# A nanobody against a fungal effector protein

The starting design was a nanobody (VHH) that sat against an effector protein from Agaricomycetes incertae sedis, mainly through its CDR2 and CDR3 loops.

Target sequence: MFSLTSSQAKSEMPPKSKSNPQELVKAFVNIAPAATYTFDGDRDSDSAQLCRRERGKPEQCIQVSMQAKKLFETMQNMGYFCQLPFDPSQTHMECTRISK

Starting design: EVQLVESGGGLVQPGGSLRLSCAASGFTLGPLPESWVRQAPGKGLEWIGRIGFLGRTSYNPSLKSLVTISRDNSKNTLYLQMNSLRAEDTATYYCARPEYEEVGGLLIYTTSMLYWGQGTTVTVSS

Modelled complex:
């Protein structure tokens, strides 16, 4: 018995897109834990763009379904120190891993 | 096969309005930010705005009062509404999305590479 597998094969596996947003953030930062991470969350937005900056690589980003406040807390719980840049014209948060 | 097809361009009088469409096939709009850009004859590319994962928009400040971006997920189509059109708005209009890869269930995109449609031409003239 042959079955058509293109779209049905995806329905047979649990999609990782059903992971909660905190697990997606964790997976993304664990690819390169030493990198600098940034996000710019609108106060009224239910989503944020989280980007990775690595020396010598293009900036890479994901979108996650969480407010900026929750993303801030999620990054801190994973050992990142997040702050606004010294330049007052910028509104994005910069997060770096705390060395301990 | 991935395609973005813009439509709705044409001749419009100054002060008029026009809605452009961008039909996507071979992928689903929404999980990645989508953008509108334009290129006037003999000029460089100008970014108009983008729409993100949950519909949040951001715009070029110089165009913000003239344009609105929206997306209809049931039709897999992106829209650009333009109002109060002027002769300097004559251009070819393109929709675009970032290049991406899927890693461990994440959709990771870069801002350095965009996939573009063929464009639709808007002429604003009396």
């Amino acid at each position: 018995m042959f079955s058509l597998t293109s779209s049905q094969a995806k329905s047979e596996m649990p999609p990782k897109s059903k992971s909660n947003p905190q697990e997606l953030v964790k997976a993304f930062v664990n690819i390169a834990p030493a990198a600098t991470y940034t996000f710019d969350g609108d106060r009224d937005s239910d989503s944020a763009q989280l980007c990775r900056r690595e020396r010598g690589k293009p900036e890479q980003c994901i979108q996650v379904s969480m407010q900026a406040k929750k993303l801030f807390e999620t990054m801190q719980n994973m050992g990142y120190f997040c702050q606004l840049p010294f330049d007052p014209s910028q509104t994005h948060m910069e997060c770096t891993r705390i060395s301990k | 096969e991935v395609q973005l097809v813009e439509s709705g361009g044409g001749l419009v009088q100054p002060g008029g309005s026009l809605r452009l469409s961008c039909a996507a096939s071979g992928f689903t709009l929404g999980p990645l930010p989508e953008s509108w850009v334009r290129q006037a004859p003999g000029k460089g590319l100008e970014w108009i705005g983008r729409i993100g994962f949950l519909g949040r928009t951001s715009y070029n400040p110089s165009l913000k009062s003239l344009v609105t971006i929206s997306r209809d997920n049931s039709k897999n189509t992106l829209y650009l509404q333009m109002n109060s059109l002027r002769a300097e708005d004559t251009a070819t209009y393109y929709c675009a999305r970032p290049e991406y890869e899927e890693v461990g269930g994440l959709l990771i995109y870069t801002t350095s590479m965009l996939y573009w449609g063929q464009g639709t031409t808007v002429t604003v003239s009396s």

In CDR3, Tyr109 lay along the target strand Cys61 to Gln63, pairing backbones with target Cys61 and hydrogen-bonding to target Gln49. Leu106 covered target helix residues Leu24, Ala27 and Phe28, while Ile108 met target Phe28 and Gln60. In CDR2, Phe53 made a backbone hydrogen bond to target Gln63, Leu54 rested against target Asp46 and Ser47, and Arg56 formed a salt bridge with target Asp42.

Residues belong to the binder unless marked as the target's, and numbering is sequential along each chain. All effects came from comparing predicted interfaces, so structures and outcomes were computed, not measured.

## 1. Pro33Met and Tyr109Phe

Together, Pro33Met and Tyr109Phe were predicted to impair binding severely relative to the start. No reliable placement emerged. Phenylalanine lacks the hydroxyl that probably bonded to target Gln49, but methionine in CDR1, where proline had grazed target Gln63, may also have contributed.

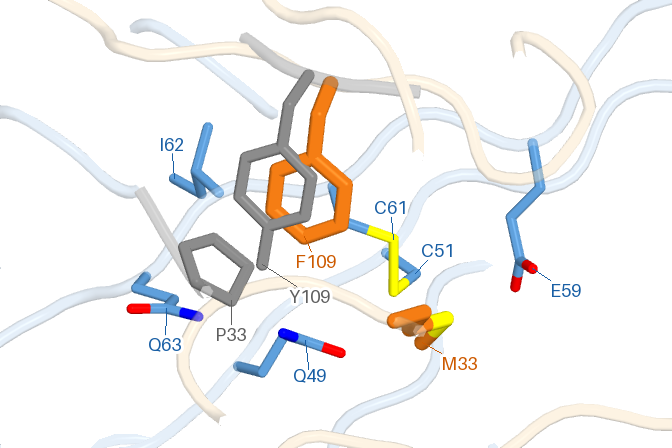
Pro33Met and Tyr109Phe near target Gln49, Cys61 and Gln63, with old side chains gray, new ones orange and target residues blue. Each close-up shows one of several predicted models, with close polar atoms joined by dashes; a bond that most other predictions lack is treated as absent in the text.

## 2. Ile108Phe

Ile108Phe was predicted to be strongly deleterious. Isoleucine had fitted against target Phe28 and Gln60, whereas this design could not be placed with confidence. The larger, rigid ring may not fit that space.

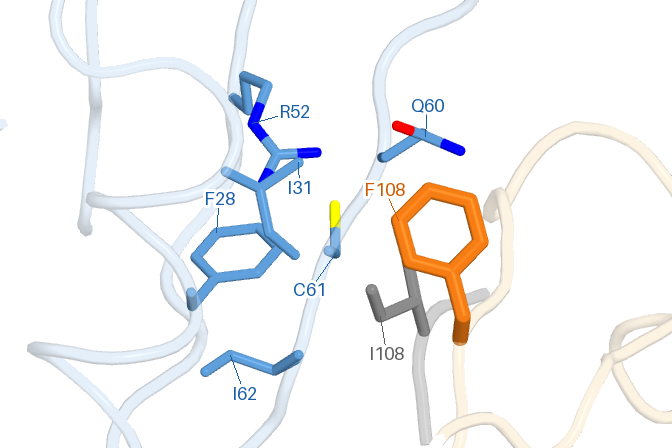
Ile108Phe laid onto the earlier pose, near target Phe28, Ile31 and Gln60.

## 3. Gly52Asp

With Gly52Asp, the modelled interface improved, giving a new running best. Glycine had only brushed target Gln63, while aspartate hydrogen-bonded to target Ser47. Pro31 also gained a backbone hydrogen bond to target Gln63, and Phe53 and Leu54 reached target Val64 and Ser65, respectively, suggesting a better-seated CDR2.

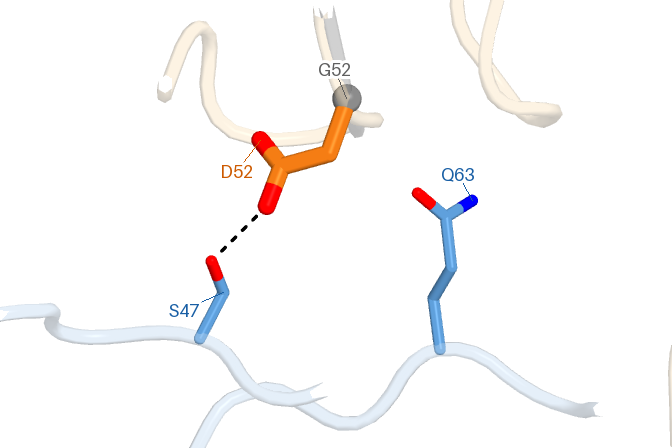
Gly52Asp near target Ser47 and Gln63, with the old binder laid onto the new pose.

## 4. Gly105Glu

Gly105Glu was computed to be favorable and was carried forward. This CDR3 glycine had scarcely reached target Leu24. Glutamate hydrogen-bonded to target Ser17 and Ser19, loop residues whose hydroxyls suit a carboxylate.

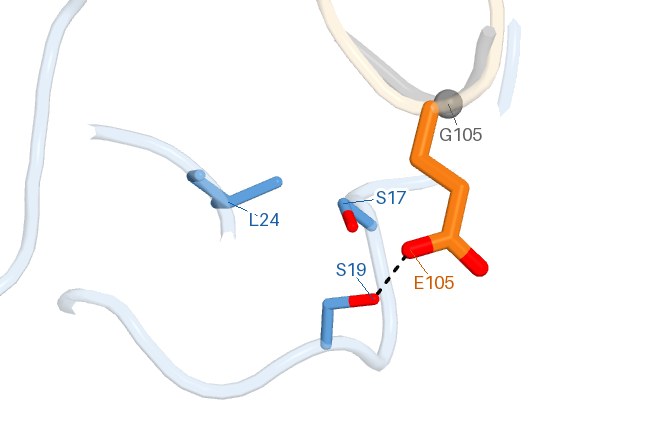
Gly105Glu with target Ser17, Ser19 and Leu24.

## 5. Ser112Asn

Ser112Asn was predicted to be neutral and was not kept. Both side chains merely skimmed target Pro58, so this CDR3 position probably contributed little.

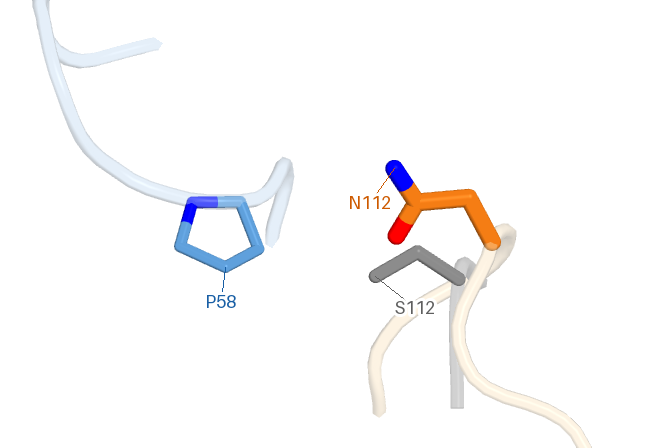
Ser112Asn beside target Pro58.

## 6. Phe53Gln and Tyr109Met

Phe53Gln with Tyr109Met was predicted to destabilize the complex greatly. Gln53 bonded to target Ser47 but gave up the ring's contacts with target Lys16 and Gln63 to Ser65. Met109 kept the backbone pairing but lost target Gln49 and Gln63. The binder shifted, gaining contacts through Thr110 and Thr111 while losing the Pro31 and Asp52 hydrogen bonds. Either substitution, or both, could have been responsible.

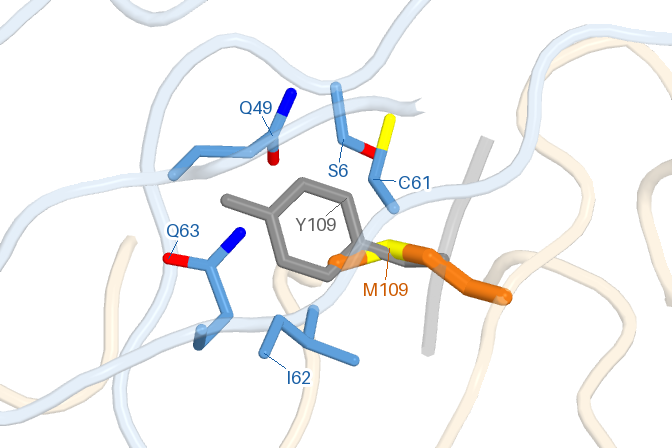
Tyr109Met with target Gln49, Cys61, Ile62 and Gln63.

## 7. Ser58Tyr and Glu102Ile

Ser58Tyr and Glu102Ile were jointly predicted to improve binding, and both entered the running best. In CDR2, serine had made no lasting contact, whereas the longer tyrosine hydrogen-bonded to target Ser47. In CDR3, isoleucine lay against target Pro14, as glutamate had. The new bond and a less polar partner for proline are both plausible causes.

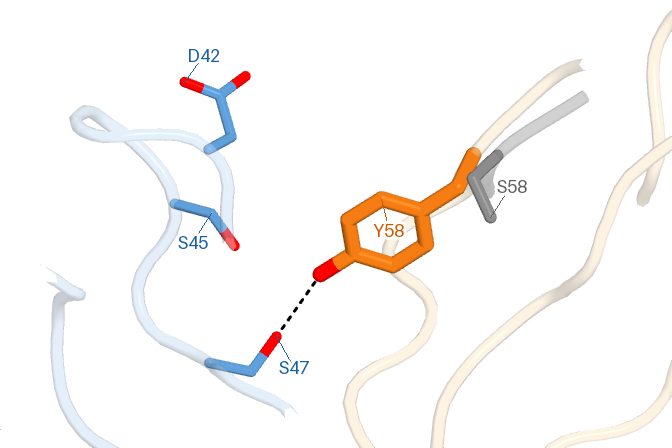
Ser58Tyr with target Asp42, Ser45 and Ser47.

## 8. Tyr100Phe

Tyr100Phe left predicted binding about the same and was not retained. This CDR3 ring's contact with target Met13 became fainter, apparently at little cost.

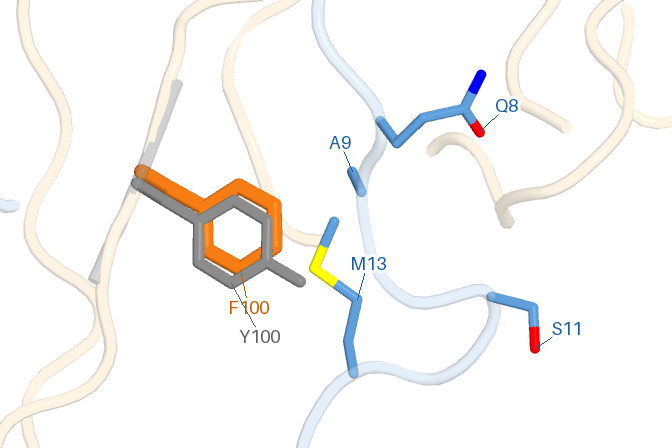
Tyr100Phe near target Ala9, Ser11 and Met13.

## 9. Glu99Asp

Glu99Asp was computed to be neutral, so the running best stood. Neither acid engaged the target consistently. Elsewhere, Pro31 met target Pro14 and Thr110 bonded to the backbone of target Glu59, without evident benefit.

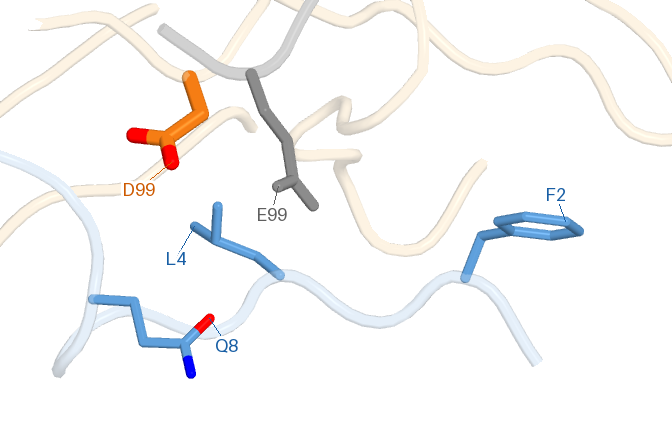
Glu99Asp with target Phe2, Leu4 and Gln8.

## 10. Ile102Tyr

After Ile102Tyr, the modelled interface was about as good as before, and isoleucine stayed. Tyrosine extended the contact from target Pro14 to target Pro15. Aromatic rings often pair well with prolines, but the extra surface brought no clear gain.

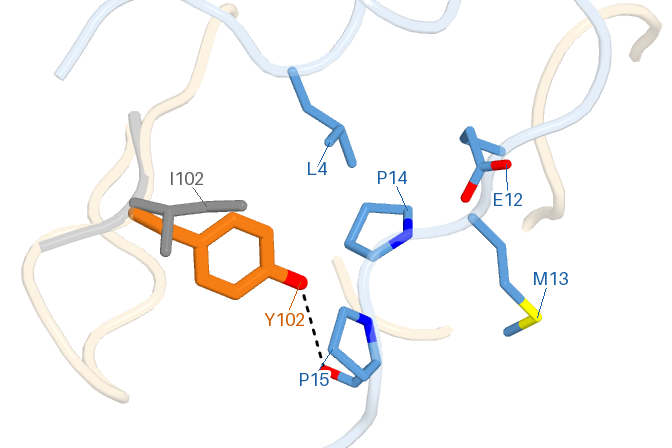
Ile102Tyr beside target Met13, Pro14 and Pro15.

## 11. Asp52Ser

Asp52Ser was predicted to impair binding sharply. Serine only grazed target Ser47 and Gln63, losing aspartate's hydrogen bond, and the binder shifted, with Phe53 now against target Ser47. A short, neutral hydroxyl apparently could not replace the carboxylate.

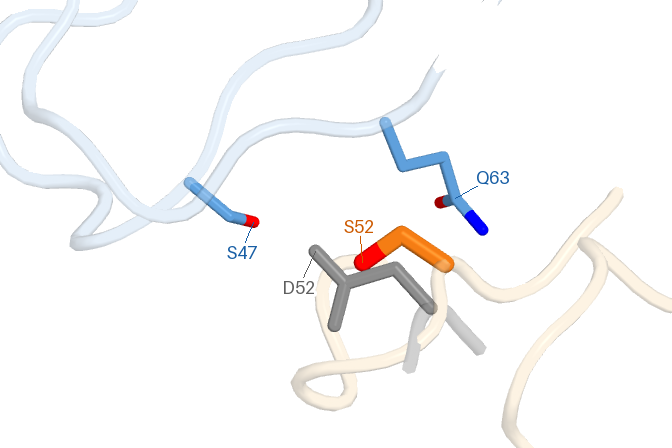
Asp52Ser with target Ser47 and Gln63.

## 12. Tyr109Gln

Tyr109Gln was computed to be highly unfavorable. No dependable binding arrangement was found. Glutamine can form hydrogen bonds, but presumably could not reproduce the tyrosine ring's broad contact with the target strand.

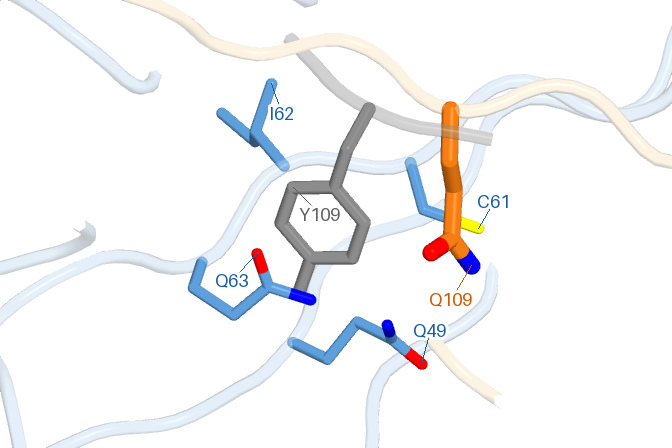
Tyr109Gln near target Gln49, Cys61, Ile62 and Gln63.

## 13. Glu101Asp and Met113Gly

The CDR3 pair Glu101Asp and Met113Gly was predicted to be neutral and was not adopted. The binder shifted, and position 101 traded its hydrogen bond to target Gln60 for a glancing contact with target Lys10. Position 113 had no persistent partner before or after.

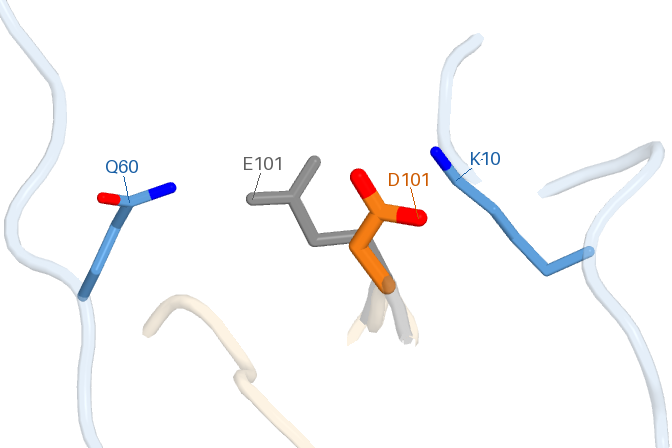
Glu101Asp with target Lys10 and Gln60.

## 14. Glu101Lys

Glu101Lys made little difference to predicted binding, and glutamate remained. Lysine reversed the charge and lost the hydrogen bond to target Gln60, again suggesting that this bond was dispensable.

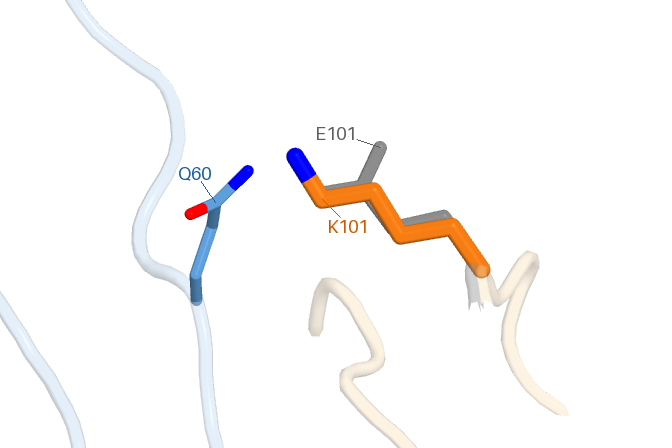
Glu101Lys beside target Gln60.

## 15. Asp52Glu

With Asp52Glu, the modelled interface deteriorated. Glutamate leaned against target Gln63 instead of bonding to target Ser47. Tyr109 gained a hydrogen bond to target Gln63, but Pro31 lost its own, and Leu54 left target Ser65. Since the charge was unchanged, side-chain length probably mattered.

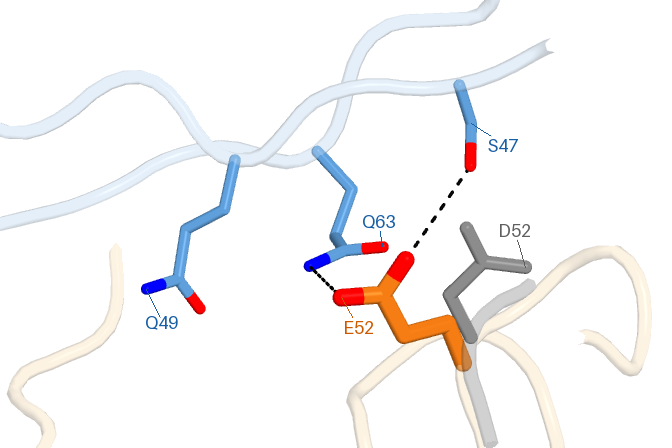
Asp52Glu with target Ser47, Gln49 and Gln63.

## 16. Glu99Gln and Met113Arg

Combining Glu99Gln and Met113Arg was predicted to be strongly deleterious. Both positions, previously unengaged, now lightly touched the target's N-terminal segment. The binder moved, bringing Trp47 against target Phe2 and Phe53 against target Ala48 and Gln49, but breaking the Asp52 and Phe53 hydrogen bonds. Disturbance of CDR2 may explain the loss, though neither substitution was tested alone.

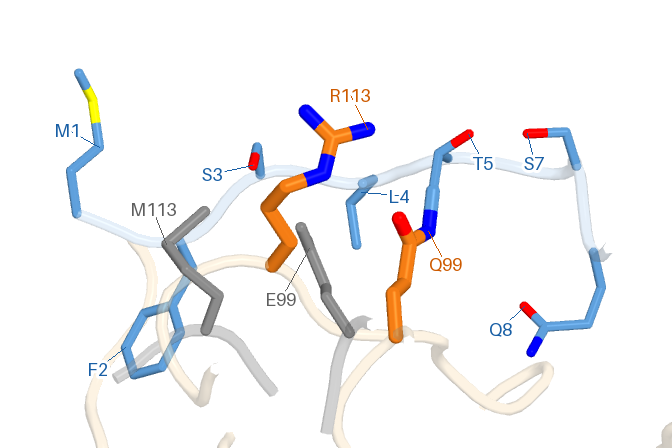
Glu99Gln and Met113Arg near target Ser3, Thr5 and Ser7.

## 17. Tyr109Glu

Tyr109Glu was predicted to destabilize the complex severely. Glutamate kept the backbone pairing and bonded to target Gln49 and Gln63, but lost target Ile62. Despite some new contacts elsewhere, Pro31 and Phe53 lost their backbone bonds to target Gln63. Polar bonding seemingly could not compensate for the missing ring.

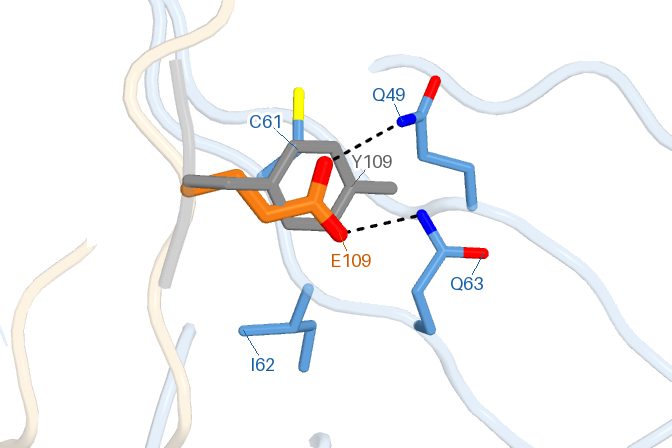
Tyr109Glu with target Gln49, Cys61, Ile62 and Gln63.

## The overall best design

Design 7 was the overall best, carrying Gly52Asp, Ser58Tyr, Glu102Ile and Gly105Glu. It was predicted to bind far better than the start, with a confidently modelled interface.

Final sequence: EVQLVESGGGLVQPGGSLRLSCAASGFTLGPLPESWVRQAPGKGLEWIGRIDFLGRTYYNPSLKSLVTISRDNSKNTLYLQMNSLRAEDTATYYCARPEYEIVGELLIYTTSMLYWGQGTTVTVSS

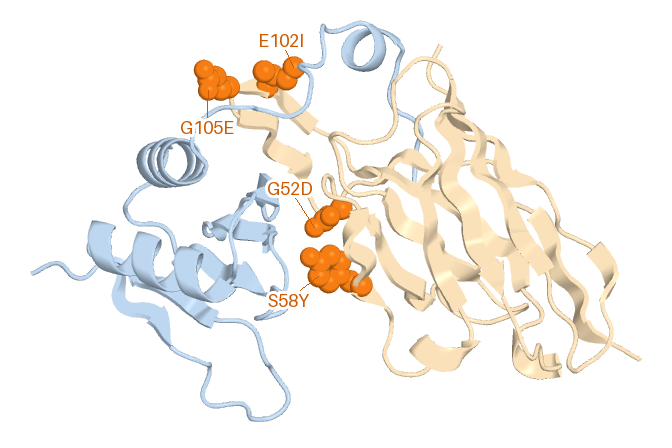
The final complex, with the target pale blue, the binder pale orange and side chains that differ from the start as orange spheres.

## What this target wants from a binder

The predictions favored tyrosine at position 109, combining a ring against the target's Cys61 to Gln63 strand with a hydrogen bond to target Gln49. Beside it, aliphatic Ile108 and Leu106 covered target Phe28, although Leu106 was never varied.

In CDR2, they favored aspartate at 52, bonded to target Ser47, over glycine, serine or glutamate. Phe53 lay along target Gln63 to Ser65, though it was never changed alone. Glutamate at 105 was favored near target Ser19, and Tyr58 and Ile102 were favored as a pair, meeting target Ser47 and Pro14, respectively.

The predictions argued against replacing Tyr109 or Asp52, putting phenylalanine at 108, or combining Gln99 with Arg113. The single substitutions tried at 99 to 102 and at 112 were tolerated but offered no computed gain.